Mutations in a minibinder against a Flavobacterium response regulator receiver domain

The target was a response regulator receiver domain-containing protein from Flavobacterium.

Target sequence: MQTNASILLIEDNLIDQLITTKLLKKTFENFHYHVVNDGKEGMDWLNAINYNSIEHLIILLDIKMPGMDGFEFLNNYDALSEELKNKTEIYMLSSTLDPNDLKKANENTYVKKLFNKPLSVDQFVEIIMH

Starting binder sequence: QSEIEELIDKIRRYKVYYEIMLEILAEWKAQGASKEAIEEVKRAMRKTREEIEILKKELEEEIKKAQ

Folding the sequences together gives this model.
Amino acid sequence: MQTNASILLIEDNLIDQLITTKLLKKTFENFHYHVVNDGKEGMDWLNAINYNSIEHLIILLDIKMPGMDGFEFLNNYDALSEELKNKTEIYMLSSTLDPNDLKKANENTYVKKLFNKPLSVDQFVEIIMH
Amino acid sequence: QSEIEELIDKIRRYKVYYEIMLEILAEWKAQGASKEAIEEVKRAMRKTREEIEILKKELEEEIKKAQ
Repeated sequence: MQTNASILLIEDNLIDQLITTKLLKKTFENFHYHVVNDGKEGMDWLNAINYNSIEHLIILLDIKMPGMDGFEFLNNYDALSEELKNKTEIYMLSSTLDPNDLKKANENTYVKKLFNKPLSVDQFVEIIMH
Repeated sequence: QSEIEELIDKIRRYKVYYEIMLEILAEWKAQGASKEAIEEVKRAMRKTREEIEILKKELEEEIKKAQ
């Protein structure tokens, strides 16, 4: 069991933020949840954290966002330290199964998996617990 | 596996989202949230219900194809 796991949800839609966090907290009530509204806020958060205080970080990254979208976030993430990256898993979220988005997500080495919304908690649990 | 199984699963996932939105709505009403905030949740619930109805029609068509 991961005792110091954190989830960073990068999502611009307030209702989706609330649904996702409430859904996950029902299963992972002891994780630390952090919610930001776009890719830039996500980068700001990552640049401000104390990496030594985090044992494991899970980023849930929406693809379509105004400003810095999910793929632009990944481009900026590439420049961050390897210490942070070694503690981090990134999963993308999409409302659609756009073949171009699927291809780009599959080609990105940081993306562990793309989930189609609505999020399946059972599938998510199965993947992160392995 | 099949398109039928995928549609059934997606309908189930939307229904779970709808149940979560009902919880949010109840919590926000109890906290005295603004009329605008309450209406935003209700709009999301209506959209979710509409998506479920669309998926149910697609499921019905896929079942007919399998007969």

The effect of each mutation was inferred from modelling, so structures and outcomes alike were computed rather than measured.

1. The first trial introduced V16→Y/Y17→I/E23→D into the binder's first helix. V16 had grazed target L23, Y17 had packed against target I19 and P118 and hydrogen-bonded to the L119 backbone, and E23 had lain against target K22 while forming a salt bridge with K26. Predicted affinity fell sharply from that of the starting design. Y16 and I17 both reached target L23, but I17 had no hydroxyl for the backbone bond and the shorter D23 lost its partners. The added hydrophobic contact apparently could not offset these and other losses.

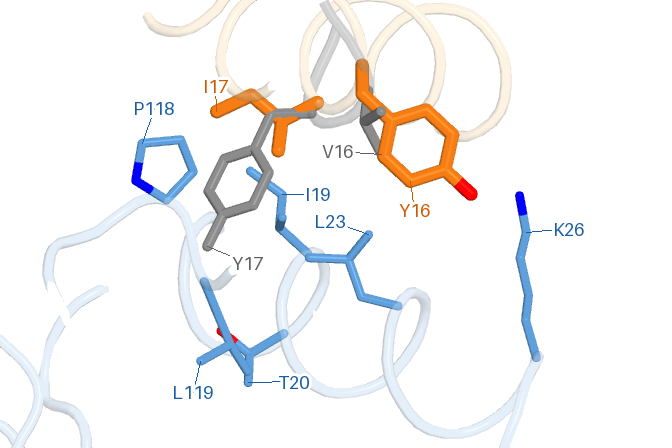
Binder Y17→I and V16→Y near target I19, L23, P118 and L119, with old side chains gray, new ones orange and target residues blue. Each close-up shows one of several predicted models, with close polar atoms joined by dashes; the text counts only contacts that most of the models share.

2. Y17→F/I24→M/E27→R, again made in the starting design, changed Y17, an isoleucine resting on target L18 and I19, and a glutamate paired with target K22. The variant was a much poorer predicted binder and could not be placed reliably on the target. Phenylalanine lacks tyrosine's hydroxyl, and arginine would bring a positive charge toward a lysine, so either may have contributed.

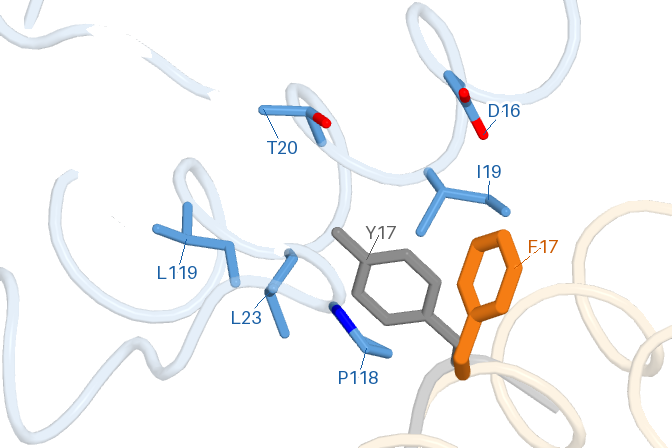
Binder Y17→F near target D16, I19, P118 and L119, with the variant laid onto the earlier design's pose.

3. Binder R13 had hydrogen-bonded to the backbone of target N116 and P118 and packed against P118 and S120. R13→H/V16→H/I24→N replaced it along with the side chains facing target L23, L18 and I19. Predicted affinity dropped steeply, and no dependable pose emerged. Histidine probably lacked arginine's reach to the target loop, while asparagine offered a polar amide to a hydrophobic patch.

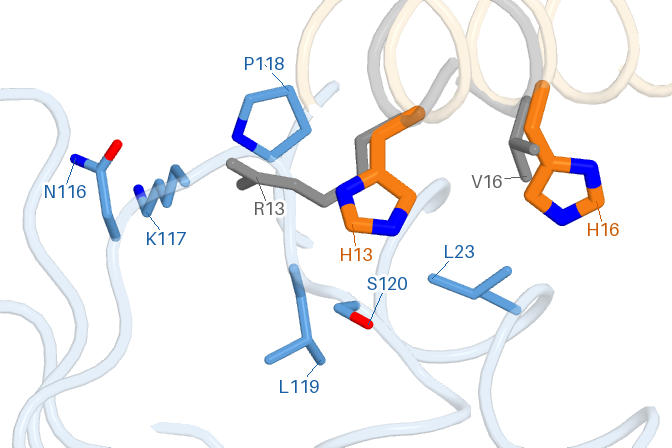
Binder R13→H and V16→H near target L23, N116, P118 and S120, with the variant laid onto the earlier design's pose.

4. R12→W/I20→L/I24→F altered an arginine that only brushed target D122, an isoleucine lying against target I19, K22 and K26, and the isoleucine on target L18 and I19. The result was a far poorer predicted binder with an uncertain position. All the new side chains were hydrophobic, which suggested that shape mattered here as well as greasiness.

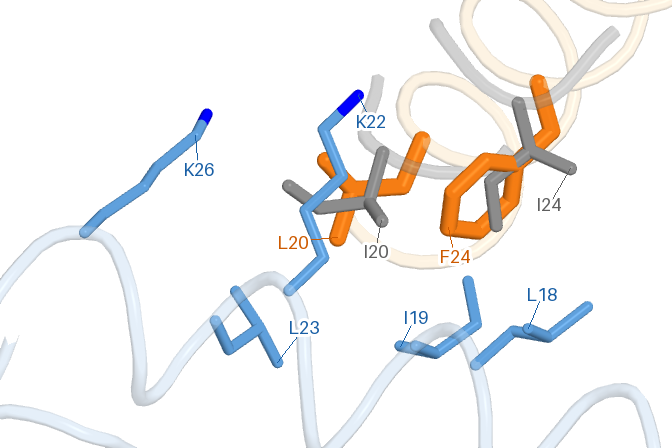
Binder I20→L and I24→F near target L18, I19, K22 and K26.

5. R13→A/Y14→I/I20→W changed binder R13 and Y14, which both touched target P118, and I20, which lay against the target helix bearing I19. Predicted affinity fell a long way, with no trustworthy pose. Alanine could not supply arginine's hydrogen bonds, and tryptophan may have been too bulky to fit between the helices.

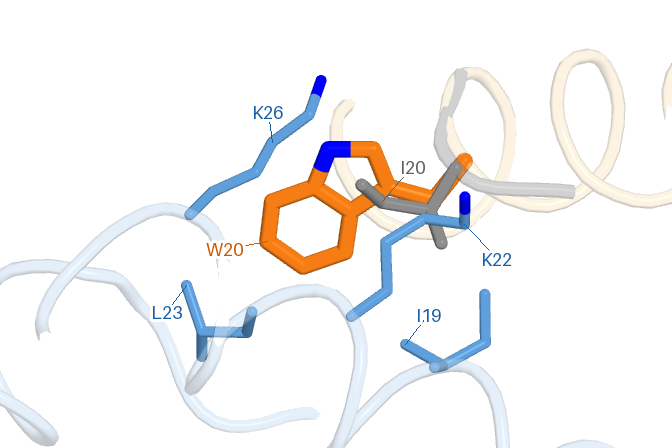
Binder I20→W near target I19, K22, L23 and K26.

6. In E3→P/Y14→H/M21→A, binder E3 had made no lasting target contact, Y14 had rested on target P118, and M21 on target I19. Predicted affinity rose, and this became the best design so far. P3 stayed clear of the target, H14 kept a ring against P118, and A21 only skimmed I19. Binder Y17 traded its bond to the target L119 backbone for one to target D16, and I24 gained contact with target K22. Smaller side chains may have let the helix settle differently, though no single mutation could be credited.

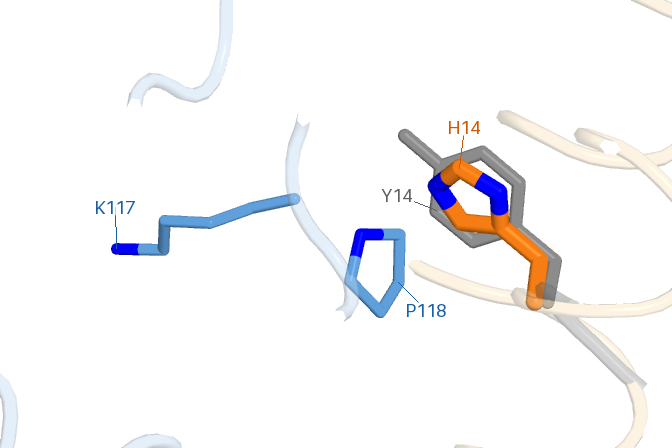
Binder Y14→H beside target K117 and P118.

7. Built on the trial 6 design, Y17→I/I24→V/E27→Q changed the tyrosine touching target D16, I19 and P118, the isoleucine against target L18, I19 and K22, and the glutamate paired with K22. This was a much poorer predicted binder, and its placement was unreliable. The loss of a hydroxyl, some packing surface and a charge probably added up.

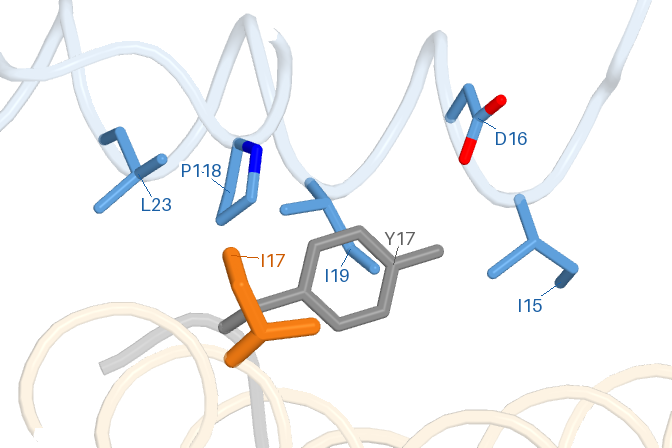
Binder Y17→I near target D16, I19 and P118.

8. R13→E/I20→K/E23→D replaced the arginine bonded to the target's N116–P118 loop, the isoleucine now against target I19, K22 and L23, and the glutamate paired with target K26. Predicted affinity fell heavily, leaving no credible pose. Glutamate cannot donate hydrogen bonds to backbone carbonyls, and a lysine at binder position 20 would probably meet both hydrophobic surface and like charge.

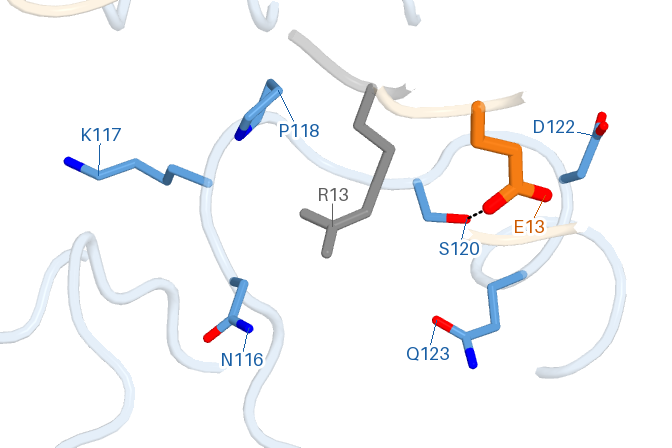
Binder R13→E near target N116, P118, S120 and D122.

9. Binder A21 had lightly touched target I19, while E23 and E27 had formed salt bridges with target K26 and K22, respectively. With A21→L/E23→D/E27→Q, predicted affinity fell far below that of the best design so far. L21 packed against I19, but both salt bridges vanished. Binder I24 also came away from target L18 and I19, and I20 from K22, suggesting that this end of the helix had loosened.

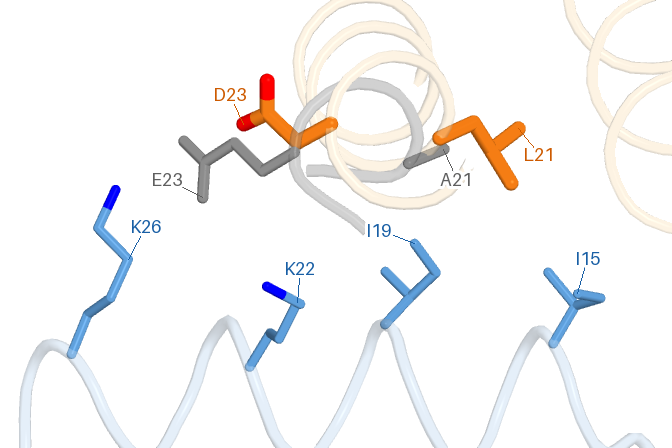
Binder E23→D and A21→L near target I19, K22 and K26.

10. R13→Y/I24→R/E27→F changed the binder's link to the target N116 and P118 backbone, its packing on target L18 and I19, and its salt bridge to target K22. A far poorer predicted binder resulted, without a well-defined pose. Tyrosine was unlikely to reproduce arginine's bonding, and R24 would have placed positive charge beside the target's hydrophobic patch and K22.

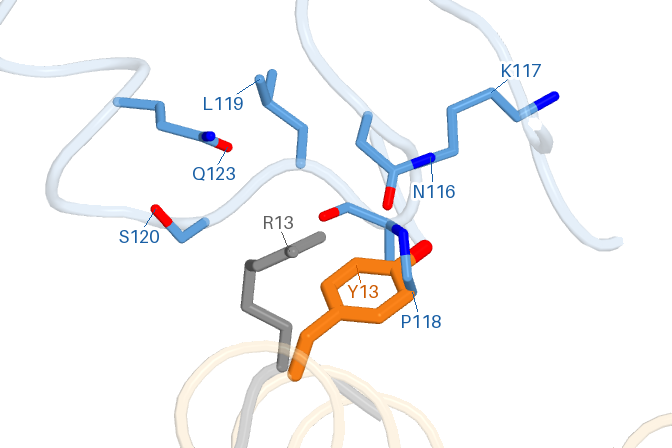
Binder R13→Y near target N116, P118 and S120, with the variant laid onto the earlier design's pose.

11. K10→E/E40→D/V41→T involved both binder helices. K10 had been in marginal contact with target S95, N116 and K117, while E40 had packed against target I15 and V41 had grazed it. Predicted affinity fell. Yet E10 gained a hydrogen bond to N116, and D40 and T41 met I15 much as before, so the contacts did not explain the decline.

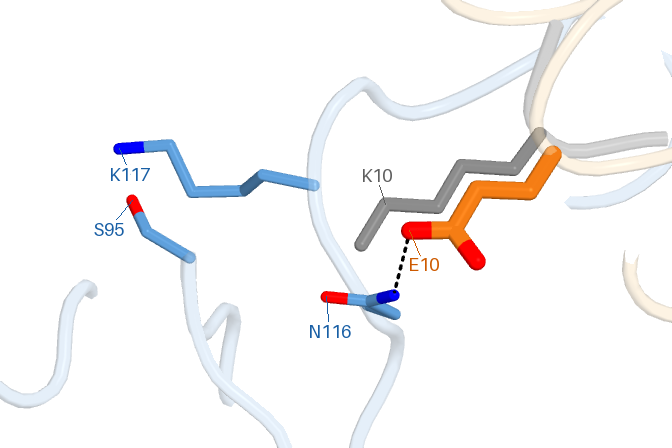
Binder K10→E near target S95, N116 and K117.

12. E27→G/K29→L/E40→Q altered the glutamate paired with target K22, a lysine with no persistent target contact, and the glutamate against target I15. The variant was a poorer predicted binder. Q40 touched target L14 as well as I15, and binder W28 reached I15, but G27 and L29 made no lasting contact and binder I24 lost K22. The missing salt bridge and glycine's weak helix propensity probably outweighed the new packing.

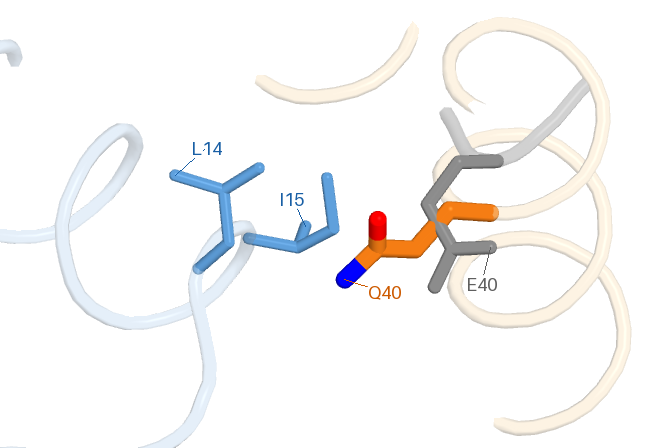
Binder E40→Q beside target L14 and I15.

13. R13→E/E23→D/A44→E replaced the binder residues bonded to the target loop backbone, paired with target K26 and resting on target I15, respectively. Predicted affinity declined steeply. E13 hydrogen-bonded to target S120 but lost the backbone bonds, and D23 again had no partner. E44 bonded to target N13 and still touched I15, but lay close to the like charge of target D16. These costs seemed to exceed the benefit of extra packing on I15 by binder W28 and V41.

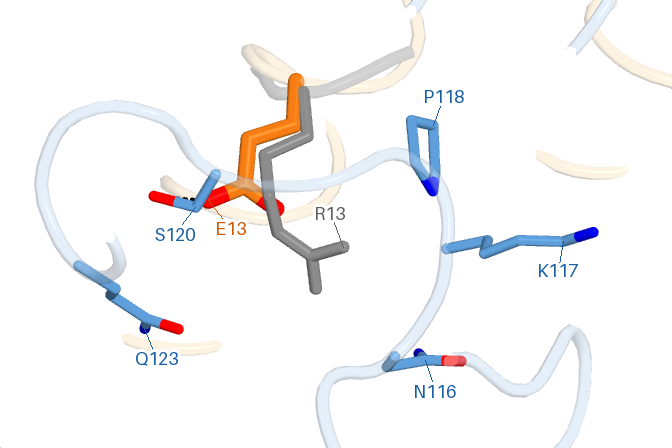
Binder R13→E near target N116, P118 and S120.

14. In R13→G/V16→Y/I24→A, binder R13 had held the target loop, V16 had brushed target L23, and I24 had covered target L18, I19 and K22. Predicted affinity was much lower, and the pose was unresolved. Glycine and alanine removed most of two well-separated anchors, a loss that tyrosine presumably could not repair.

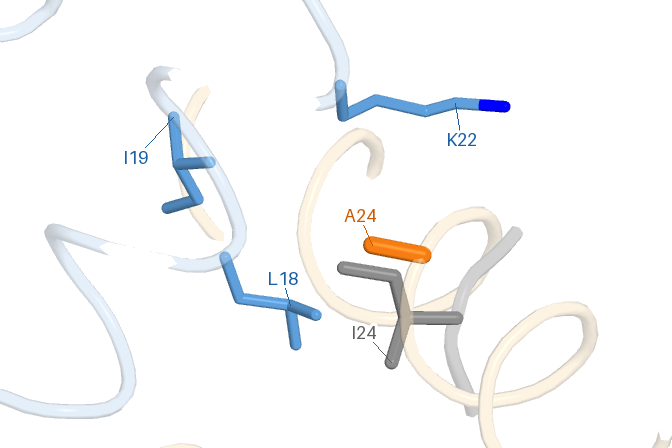
Binder I24→A near target L18, I19 and K22.

15. R12→H/Y17→D/I20→F changed an arginine by then free of stable target contact, the tyrosine on target D16, I19 and P118, and the isoleucine on target I19, K22 and L23. The variant was a far poorer predicted binder and adopted a different pose. H12 packed against target L23, S120 and V121 and bonded to the V121 backbone, while D17 and F20 made no lasting contact. Repulsion from target D16 and the bulk of phenylalanine may have disfavored the original arrangement.

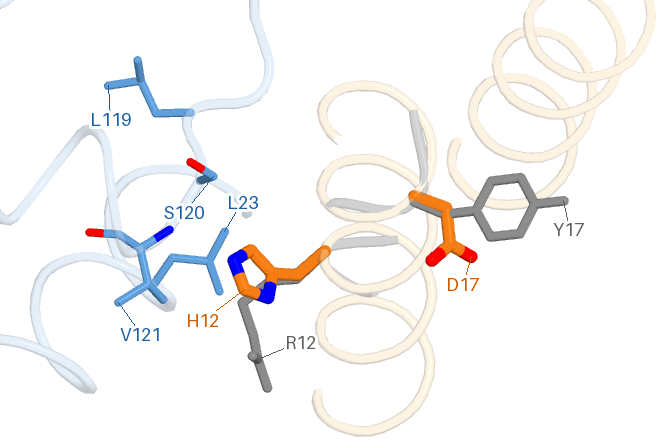
Binder R12→H and Y17→D near target L23, S120 and V121, with the old binder laid onto the new pose.

16. R13→F/V16→S/Y17→K replaced the arginine and tyrosine that shared target P118, together with the valine near target L23. Predicted affinity fell sharply, and no convincing pose was found. Phenylalanine could not hydrogen-bond to the loop, and lysine, although complementary in charge to target D16, probably made a poor substitute for a ring against I19 and P118.

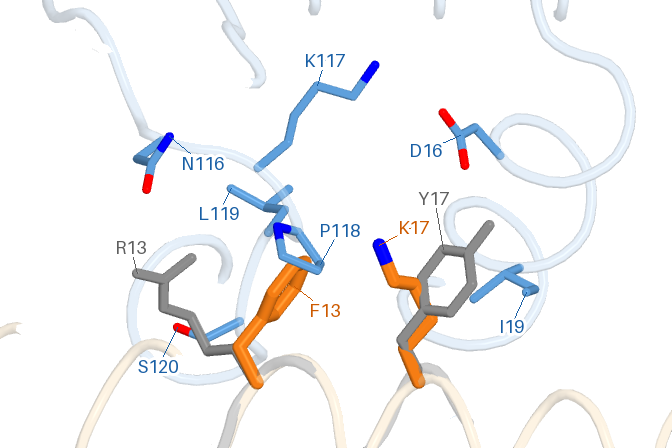
Binder R13→F and Y17→K near target D16, I19, N116 and P118, with the variant laid onto the earlier design's pose.

17. Q1→P/I8→T/I20→T changed two binder residues without regular target contacts and the isoleucine against target I19, K22 and L23. This was a better predicted binder and replaced the trial 6 design as the best design so far. P1 and T8 stayed off the interface, while T20 kept the isoleucine's partners. Binder D9 and R12 gained hydrogen bonds to target Q123 and S120, respectively, and V16 packed against target L23. Threonine, β-branched like isoleucine but smaller, may have allowed a closer approach, although its effect was not isolated.

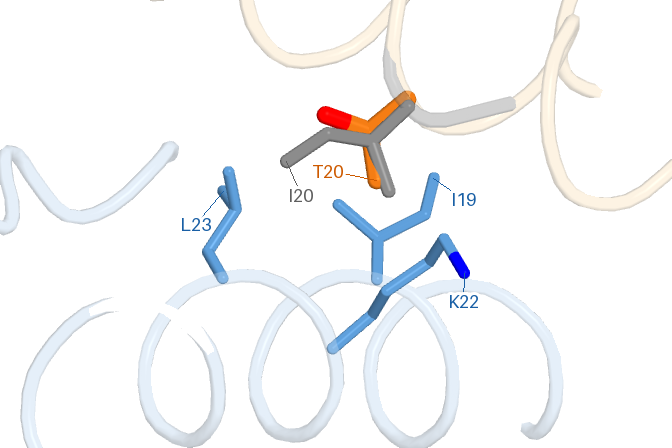
Binder I20→T near target I19, K22 and L23.

18. E39→D/K47→D/E60→A, made in the trial 17 design, altered second-helix residues that had no lasting contact with the target. Predicted affinity was essentially unchanged, and the mutations were not kept. The new side chains also stayed off the target, which probably explained why even a charge reversal was tolerated.

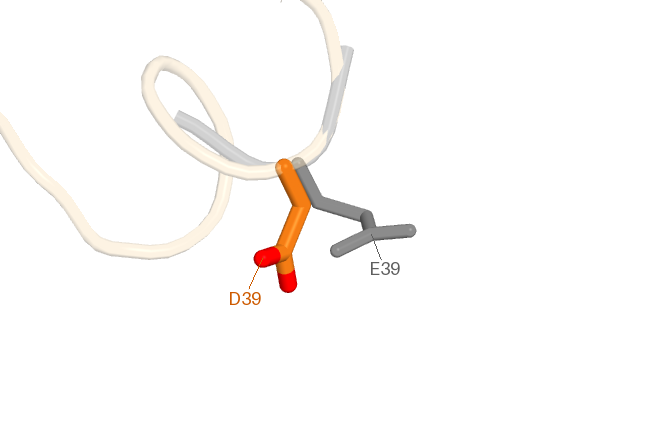
Binder E39→D, with no target residue close enough to be drawn.

19. L22→E/E36→D/E39→D likewise changed binder residues outside the interface. Predicted affinity held about level, and the best design so far remained in place. None of the replacements engaged the target, so the added charge probably had little to act on.

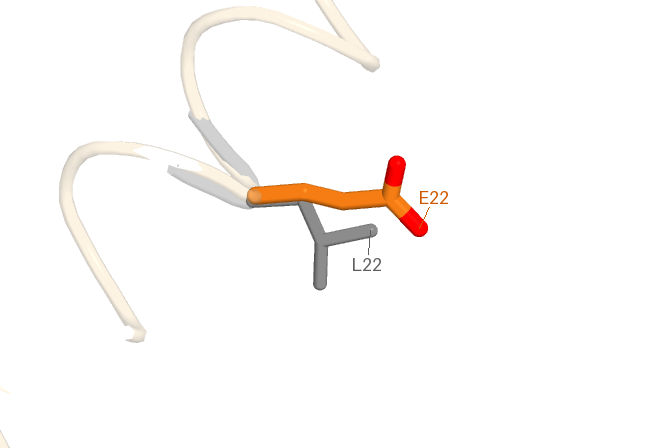
Binder L22→E, with no target residue near enough to be shown.

The best design overall came from trial 17 and carried Q1→P/E3→P/I8→T/Y14→H/I20→T/M21→A. It was a far better predicted binder than the starting design, with a confidently modelled interface.

Final binder sequence: PSPIEELTDKIRRHKVYYETALEILAEWKAQGASKEAIEEVKRAMRKTREEIEILKKELEEEIKKAQ

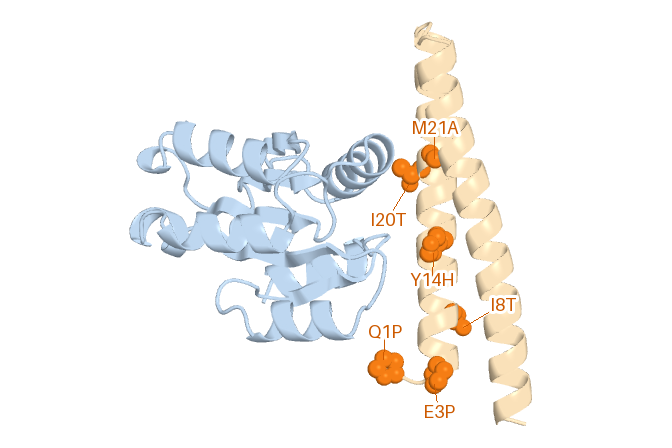
The whole final complex, with the target pale blue, the binder pale orange and side chains that differ from the start shown as orange spheres.

The predictions favored a binder helix spanning the target's N116–S120 loop and its I15–K26 helical face. At the loop, they favored arginine at binder position 13 for backbone hydrogen bonds and a ring such as histidine at 14 against target P118, supported by D9 and R12 bonding to target Q123 and S120. In the middle, they favored tyrosine at 17, with its ring on target I19 and P118 and its hydroxyl at D16, and compact side chains at 16, 20 and 21. Farther along, binder I24 and W28 covered target L18, glutamates at 23 and 27 reached target K26 and K22, and binder E40 and A44 rested on target I15.

The predictions disfavored replacing binder R13, Y17 or I24, shortening E23 to aspartate, removing the negative charge at 27, and putting a large or positive side chain at 20. Because mutations always came in groups, these preferences were inferred from recurring patterns. New contacts did not make up for the loss of these anchors, and the trials confined to residues outside the interface left predicted affinity about the same.